# Reading a nanobody interface, swap by swap

The target is a cyanovirin-N domain-containing protein from Aspergillus, possibly just one domain of it.

Target sequence: MALHKTCEHLQIIRRIDTTDLVADARNSSGRRIPNKIRLDDHIGAKDGRLVWGGQNFTHSAGQVFLEQTEHGAIMCAEMNKDGGSANRQELNLSDKIVNFDGQLRVV

The site spans several strands and adjoining loops, mixing charged and nonpolar side chains. The binder is a nanobody of 116 residues.

Starting design: QVQLQESGGGLVQPGGSLRLSCAASGDVDSIWYMGWYRQSPGKQRELVATINSDGDTDHVYSVKGRFTISRENAKNAWYLQMNSLKPEDTGVYYCHAITRRHSQSWGQGTQVTVSS

A model of the two together, with the target as the first chain:
């Protein structure tokens, strides 16, 4: 089931060195199940770009926020480059995070 | 709605300890994250430590090993144990909550002064 269509209260929470995705994910019985994913376990930074399959992207990130659209839950981040200039990056979390019957999983 | 009240601040000598408390009331079951922020004179409020609903904690590098955030579920209370205090730790400390409805709540703050 699609992340952005089946979750309520979907948000990202920036902590100190990590960023979490939290939501109430709907299951097949209509119950809303609390879920948390540590995004830094699944997303990294490479050459100022967000990449799936990496780690610890938050260490290279400035501002991070979530933009919910009809096509996905888009994480937007200002990623640091050499020389201190920021570079806006976007990653559609709905591309890899799916709702399996009230459990969010990275696929 | 969640209401937060800090306590435990005060004047302490360098090297001393304080324990800050944050009591939560209202819709406490909606709280996903709690944090402690501090605001030093002439500076912006900065995040010091966070704890999630699973008890997982993190702390800013400058307080690692000296400060510990914790939770006491039976009392709906959160703590910041502050050890080896330095003059740089002086400021107003705020308890902060983030709820599942994107709402945020702040306490009124408690003053910590570290001075000889």
């Amino acid at each position: 089931m699609a992340l952005h269509k089946t979750c309520e209260h979907l948000q990202i929470i920036r902590r100190i060195d990590t960023t979490d995705l939290v939501a109430d994910a709907r299951n097949s019985s209509g119950r809303r199940i609390p879920n948390k994913i540590r995004l830094d376990d699944h997303i990294g930074a490479k050459d100022g770009r967000l990449v799936w399959g990496g780690q610890n992207f938050t260490h290279s990130a400035g501002q991070v926020f979530l933009e919910q659209t009809e096509h996905g839950a888009i994480m937007c981040a200002e990623m640091n480059k050499d020389g201190g200039s920021a570079n806006r990056q976007e990653l559609n979390l709905s591309d890899k995070i799916v709702n399996f019957d009230g459990q969010l999983r990275v696929v | 709605q969640v209401q937060l009240q800090e306590s435990g601040g005060g004047l302490v000598q360098p090297g001393g300890s304080l324990r800050l408390s944050c009591a939560a009331s209202g819709d406490v079951d909606s709280i996903w994250y709690m944090g402690w922020y501090r605001q030093s004179p002439g500076k912006q409020r900065e995040l010091v430590a966070t704890i999630n609903s699973d008890g997982d904690t993190d702390h800013v590098y400058s307080v690692k090993g000296r400060f510990t955030i914790s939770r006491e579920n039976a009392k709906n209370a959160w703590y910041l144990q502050m050890n080896s205090l330095k003059p740089e730790d002086t400021g107003v400390y705020y308890c902060h909550a983030i709820t599942r409805r994107h709402s945020q709540s702040w306490g009124q703050g408690t003053q910590v002064t570290v001075s000889s």

However plausible they look, all structures and binding effects here are computed, not measured. Numbering runs sequentially along each chain, not by an antibody scheme. Swaps are always in the binder, and each variant is built on and compared with the running best.

## The CDR loops across the site

Problem: R100 pairs with target D24 and hydrogen-bonds to Q11 through its backbone. What does R100L do?

Solution: It ranks worse. Leucine rests on target P34, but both earlier bonds go, as does binder T99's bond to Q11. Nonpolar packing seems a poor exchange for this polar network.

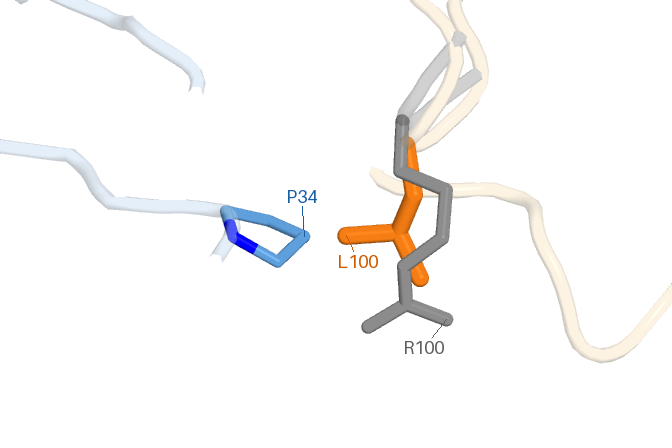
R100L near target P34, with the old binder laid onto the new pose (old side chain gray, new orange, target blue). Dashes in these pictures mark polar contacts in a single prediction; the description keeps to bonds found in a majority of the models.

Problem: W32 lies on target Q11, V22 and A23, while Y33 covers I13 and R15 and hydrogen-bonds to D20. How does W32N/Y33M/R100N fare?

Solution: It is predicted to impair binding greatly, and no reliable pose emerges. Removing both rings and the charge facing target D24 probably strips away too much.

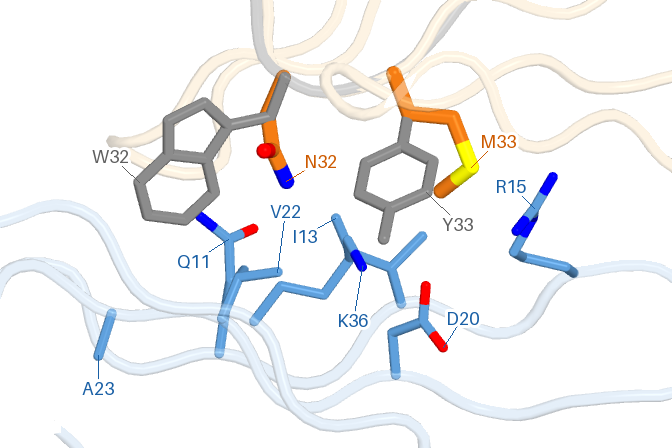
W32N/Y33M laid onto the earlier pose, near target Q11, I13, R15, D20 and V22.

Problem: N52 sits against target K36, and H102 touches Q11 and hydrogen-bonds to the L10 backbone. What follows from N52D/H102R?

Solution: It ranks far better and becomes the running best. D52 forms salt bridges with target R15 and K36, despite acidic D20 nearby, and R102 lies against H9 and Q11. Charge pairing is a plausible cause, though neither swap is isolated.

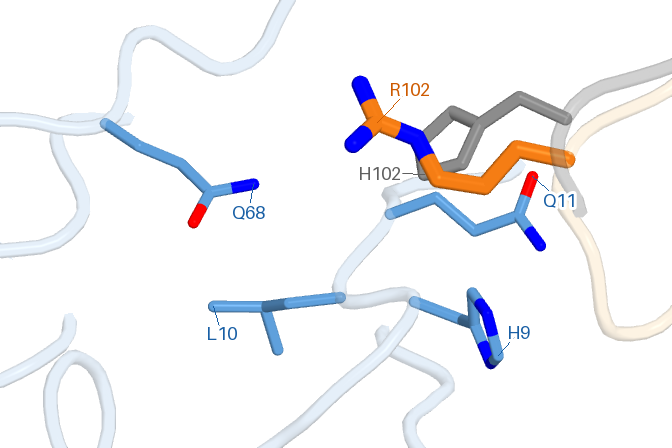
H102R beside target H9, L10, Q11 and Q68.

## CDR2 and its neighbors

Problem: I51 only grazes target R15, which D56 holds by a salt bridge and a backbone hydrogen bond. What about I51N/D56T?

Solution: The calculation strongly disfavors it and gives no dependable placement. Losing an acid beside the target arginine may be responsible.

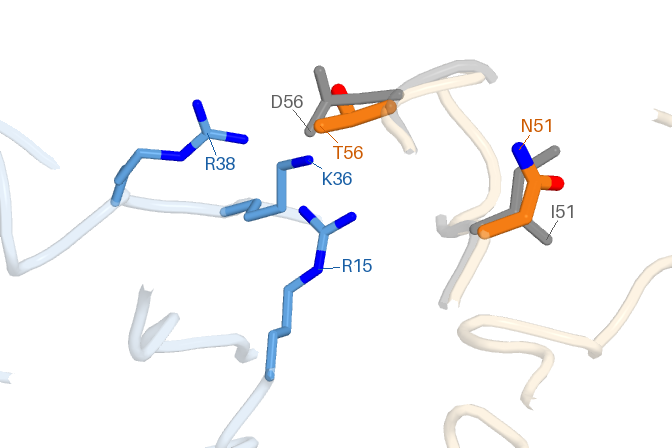
I51N/D56T near target R15, K36 and R38.

Problem: Y33, D56 and D58 all contact target R15, and D58 also bonds to the I16 and D17 backbone. How does Y33N/D56N/D58Y compare?

Solution: It is expected to reduce affinity sharply, and its pose is uncertain. Removing a ring and two acids together likely leaves target R15 poorly held.

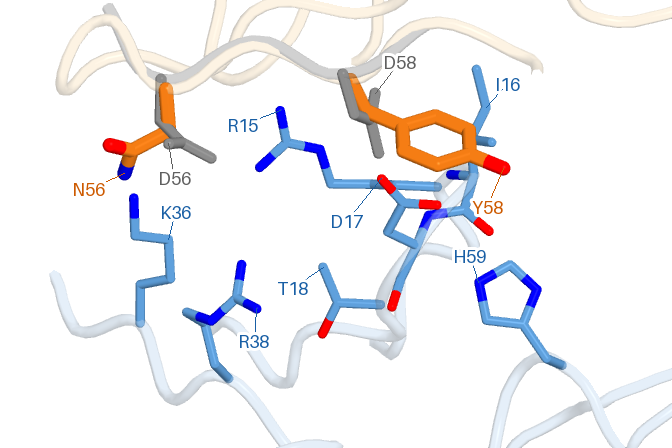
D56N/D58Y laid onto the earlier pose, near target R15, I16, D17, K36 and R38.

Problem: S53 has no lasting contact with the target. What happens with S53F?

Solution: This swap is predicted to improve binding and is carried forward. The ring settles on target P34, N35 and K36, probably covering surface that serine cannot reach. Binder D56 also gains a salt bridge to K36.

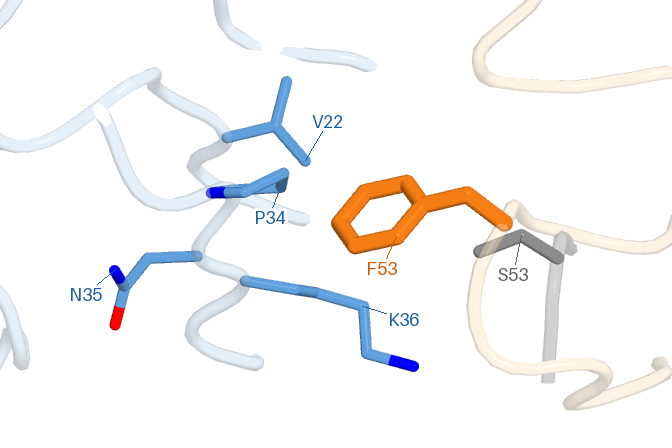
S53F with target V22, P34, N35 and K36.

Problem: R102 hydrogen-bonds to the target's L10 backbone and leans on Q11. What does R102N change?

Solution: The ranking hardly moves, so R102 stays. Asparagine keeps the Q11 contact without the L10 bond, suggesting that neither that bond nor the charge matters much.

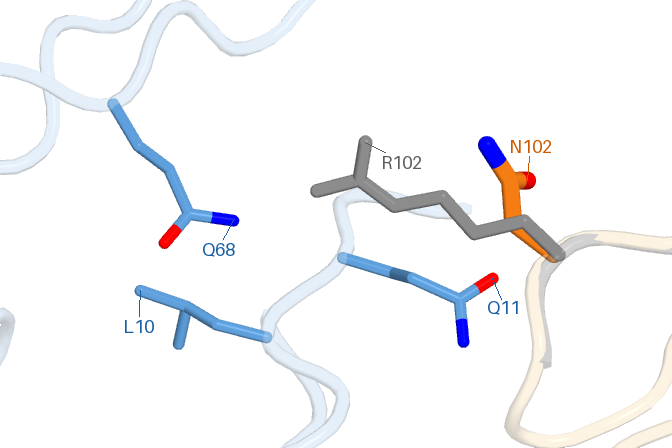
R102N beside target L10, Q11 and Q68.

Problem: I51 brushes target R15. How does I51S fare?

Solution: Predicted affinity is about unchanged, and I51 stays. Serine makes no stable target contact, so this position apparently contributes little directly.

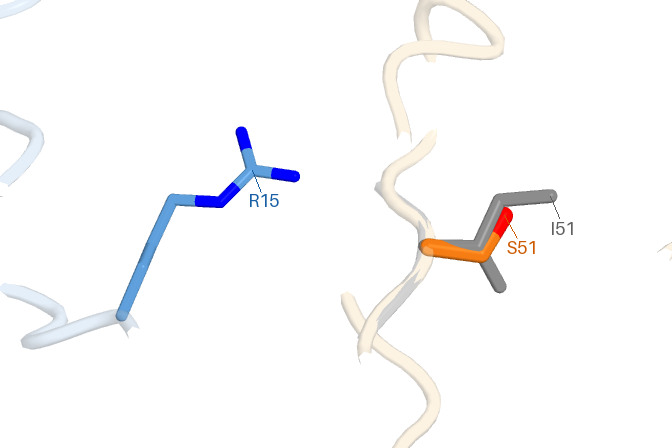
I51S near target R15.

Problem: Y33 spans target I13, R15, D20 and V22, D52 bridges R15 and K36, and R101 skims Q11. What comes of Y33R/D52N/R101Q?

Solution: It ranks about level and is not adopted. R33 touches target I13 and bonds to the R14 backbone, N52 bonds to D20, and Q101 grazes H9. These contacts, with new ones from binder W32, may offset the lost salt bridges.

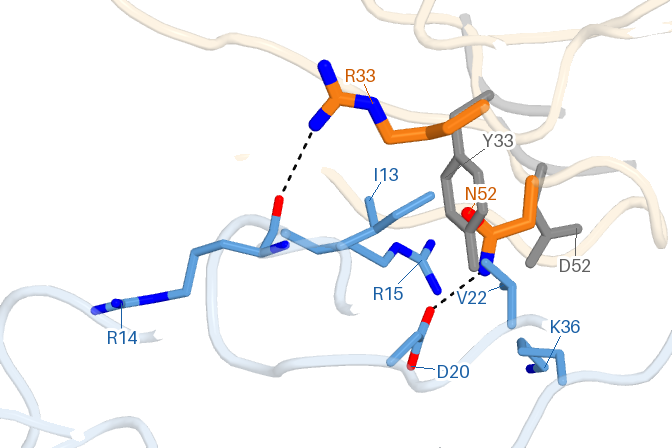
Y33R/D52N among target I13, R14, R15, D20, V22 and K36.

## The CDR3 edge and the charged loop

Problem: I98 rests on target I13, and R101 has only a glancing contact with Q11. What does I98F/R101L do?

Solution: The calculation shows no clear preference, so the running best stands. F98 still meets target I13, and L101 just reaches H9. The added hydrophobic bulk seems to find little more to cover.

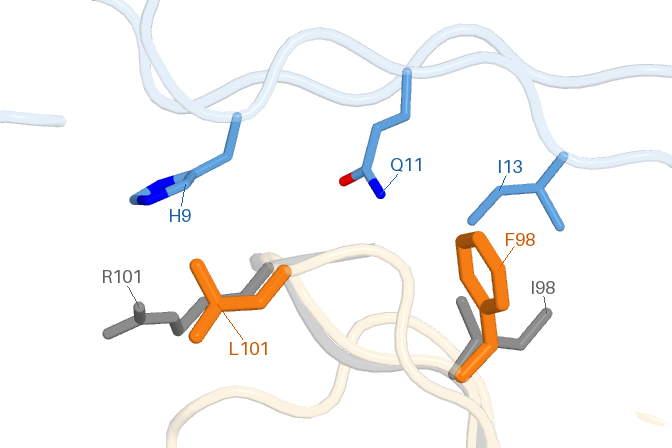
I98F/R101L near target H9, Q11 and I13.

Problem: D54 pairs with target K36, D58 pairs with R15 and touches I16, and R101 is peripheral. How does D54I/D58E/R101E compare?

Solution: It is expected to enhance affinity and becomes the running best. I54 packs against target K36, while E101 stays peripheral. E58 gives up the salt bridge but lies along target R15 to T18, hydrogen-bonding to T18 and the I16 and D17 backbone. Binder K64 now pairs with D17. Glutamate's longer reach may help, but credit cannot be divided.

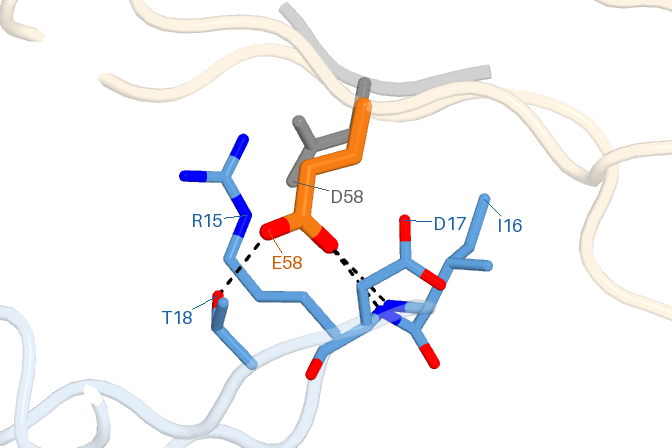
D58E along target R15, I16, D17 and T18.

Problem: E58 bonds along that target loop, and R100 pairs with target D24. What about E58R/R100N?

Solution: It ranks far worse. R58 gains a salt bridge to target D17 but loses the loop hydrogen bonds and approaches positive R38. N100 retains only its H9 contact, and binder D52 lets go of R15. One new charge pair apparently cannot repay these losses.

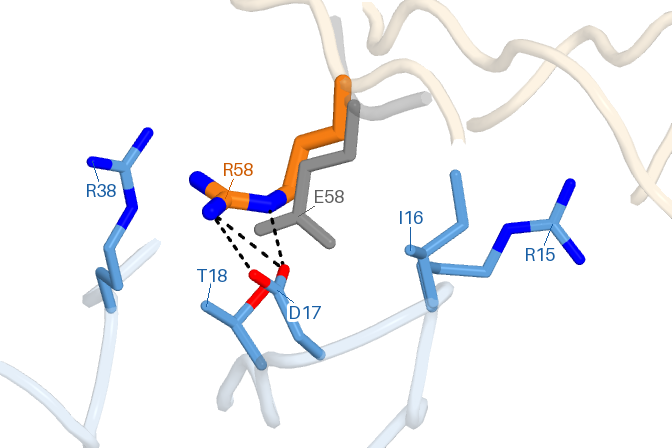
E58R among target R15, I16, D17, T18 and R38.

## The strand faces and their flanks

Problem: F53 covers target P34 to K36, D56 pairs with K36 and R38, and T99's backbone bonds to Q11. How does F53L/D56Y/T99S fare?

Solution: A large drop in affinity is predicted. L53 finds no steady partner, Y56 keeps only the backbone bond to target R15, and S99 scarcely reaches Q11. Lost packing and lost charge pairing probably add up.

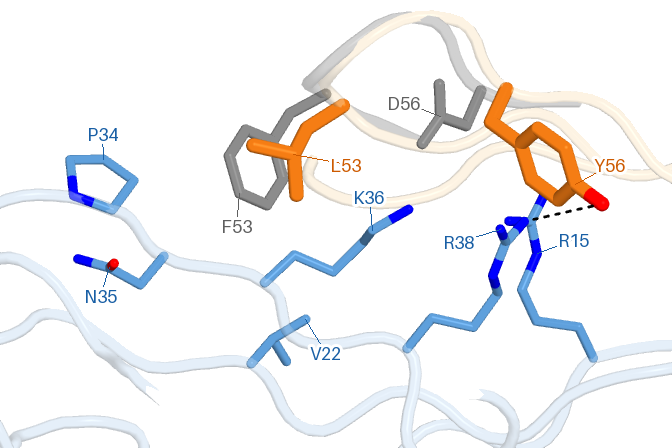
F53L/D56Y near target R15, P34, N35, K36 and R38.

Problem: T57 grazes target R15, E58 bonds along I16 to T18, and R102 bonds to L10. What follows from T57Q/E58M/R102N?

Solution: The calculation disfavors it. Q57 makes no lasting contact, M58 touches target R15 and T18 without hydrogen bonds, and binder K64 loses D17. Since R102N alone was neutral earlier, position 58 is the likeliest cause.

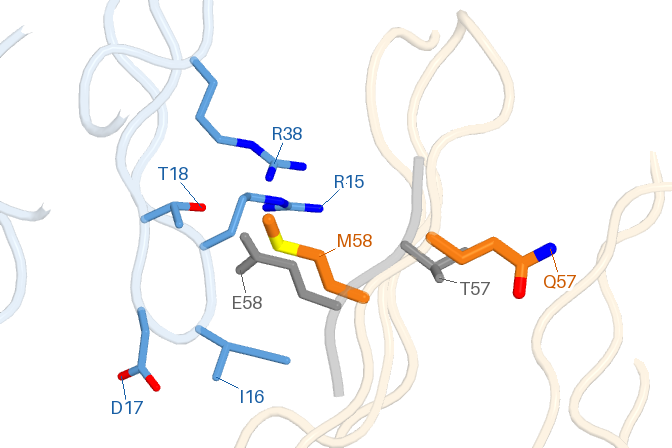
T57Q/E58M near target R15, I16, D17, T18 and R38.

Problem: F53 lies across target P34, N35 and K36, and R102 contacts L10 and Q11. What does F53I/R102H do?

Solution: It is predicted to impair binding. H102 preserves both contacts, whereas I53 only brushes target P34. That points to the missing ring, since a branched side chain covers less of this surface.

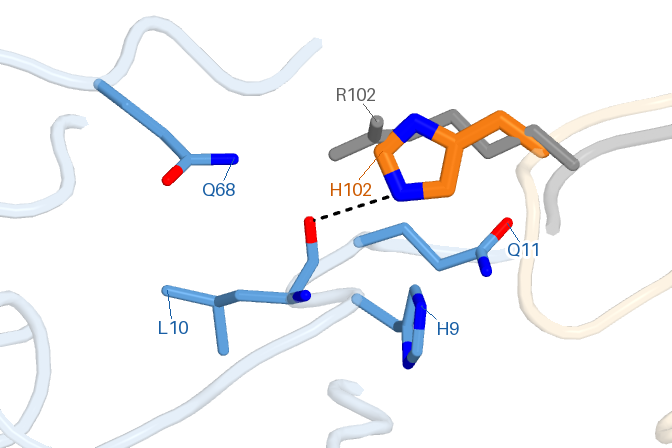
R102H beside target H9, L10, Q11 and Q68.

Problem: D52 forms salt bridges with target R15 and K36, close to D20. What happens with D52N alone?

Solution: It ranks far worse, with no trustworthy pose. The amide is similar in size, so charge probably matters here. Its earlier tolerance came alongside Y33R/R101Q and with D54 still present, so the need seems to depend on the neighbors.

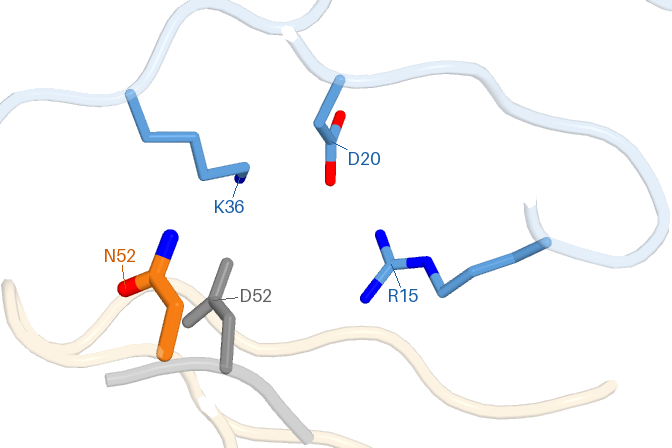
D52N near target R15, D20 and K36.

Problem: W32 spreads over target H9, V22, A23 and D24, F53 covers P34 to K36, and R102 bonds to L10. How does W32Y/F53I/R102N compare?

Solution: It is strongly disfavored by the calculation. Y32 bonds to target D24 but packs only on V22, I53 hardly meets P34, and N102 keeps just Q11. Shrinking both large side chains likely costs too much packing.

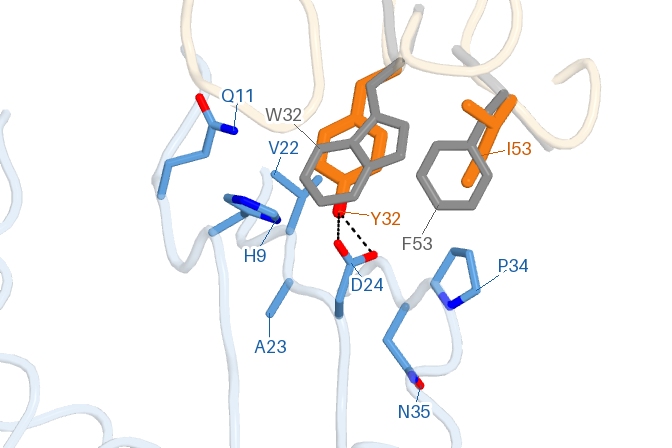
W32Y/F53I near target H9, V22, A23, D24, P34 and N35.

## What the target asks of a binder

The overall best carries N52D/S53F/D54I/D58E/R101E/H102R. It ranks far better than the start, with a confidently predicted interface.

Final design: QVQLQESGGGLVQPGGSLRLSCAASGDVDSIWYMGWYRQSPGKQRELVATIDFIGDTEHVYSVKGRFTISRENAKNAWYLQMNSLKPEDTGVYYCHAITRERSQSWGQGTQVTVSS

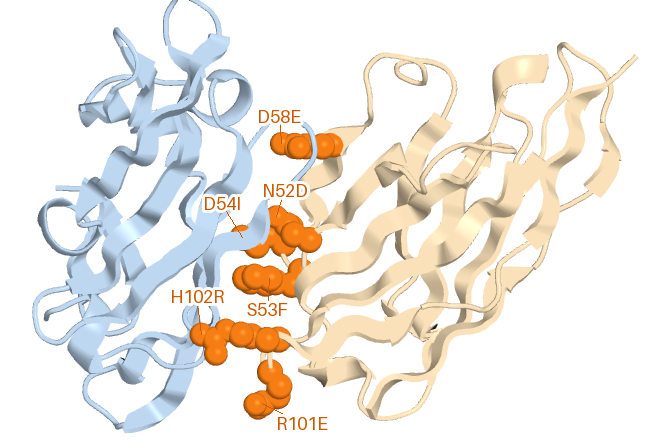
The final complex, target pale blue and binder pale orange, with side chains that differ from the start as orange spheres.

The predictions favor acids at binder positions 52 and 56, facing target R15, K36 and R38, and glutamate at 58 to hydrogen-bond along I16 to T18. They favor broad rings: F53 over target P34 to K36, and W32 over V22 to D24. Binder Y33 supplies further packing, though arginine is tolerated there in one combination. R100 suits target D24.

Binder positions 51, 98, 101 and 102 look more permissive. The calculations argue against neutralizing the acids at 52 and 56, putting arginine or methionine at 58, shrinking the rings at 32 and 53, or removing R100's charge, although much of that evidence comes from combined swaps.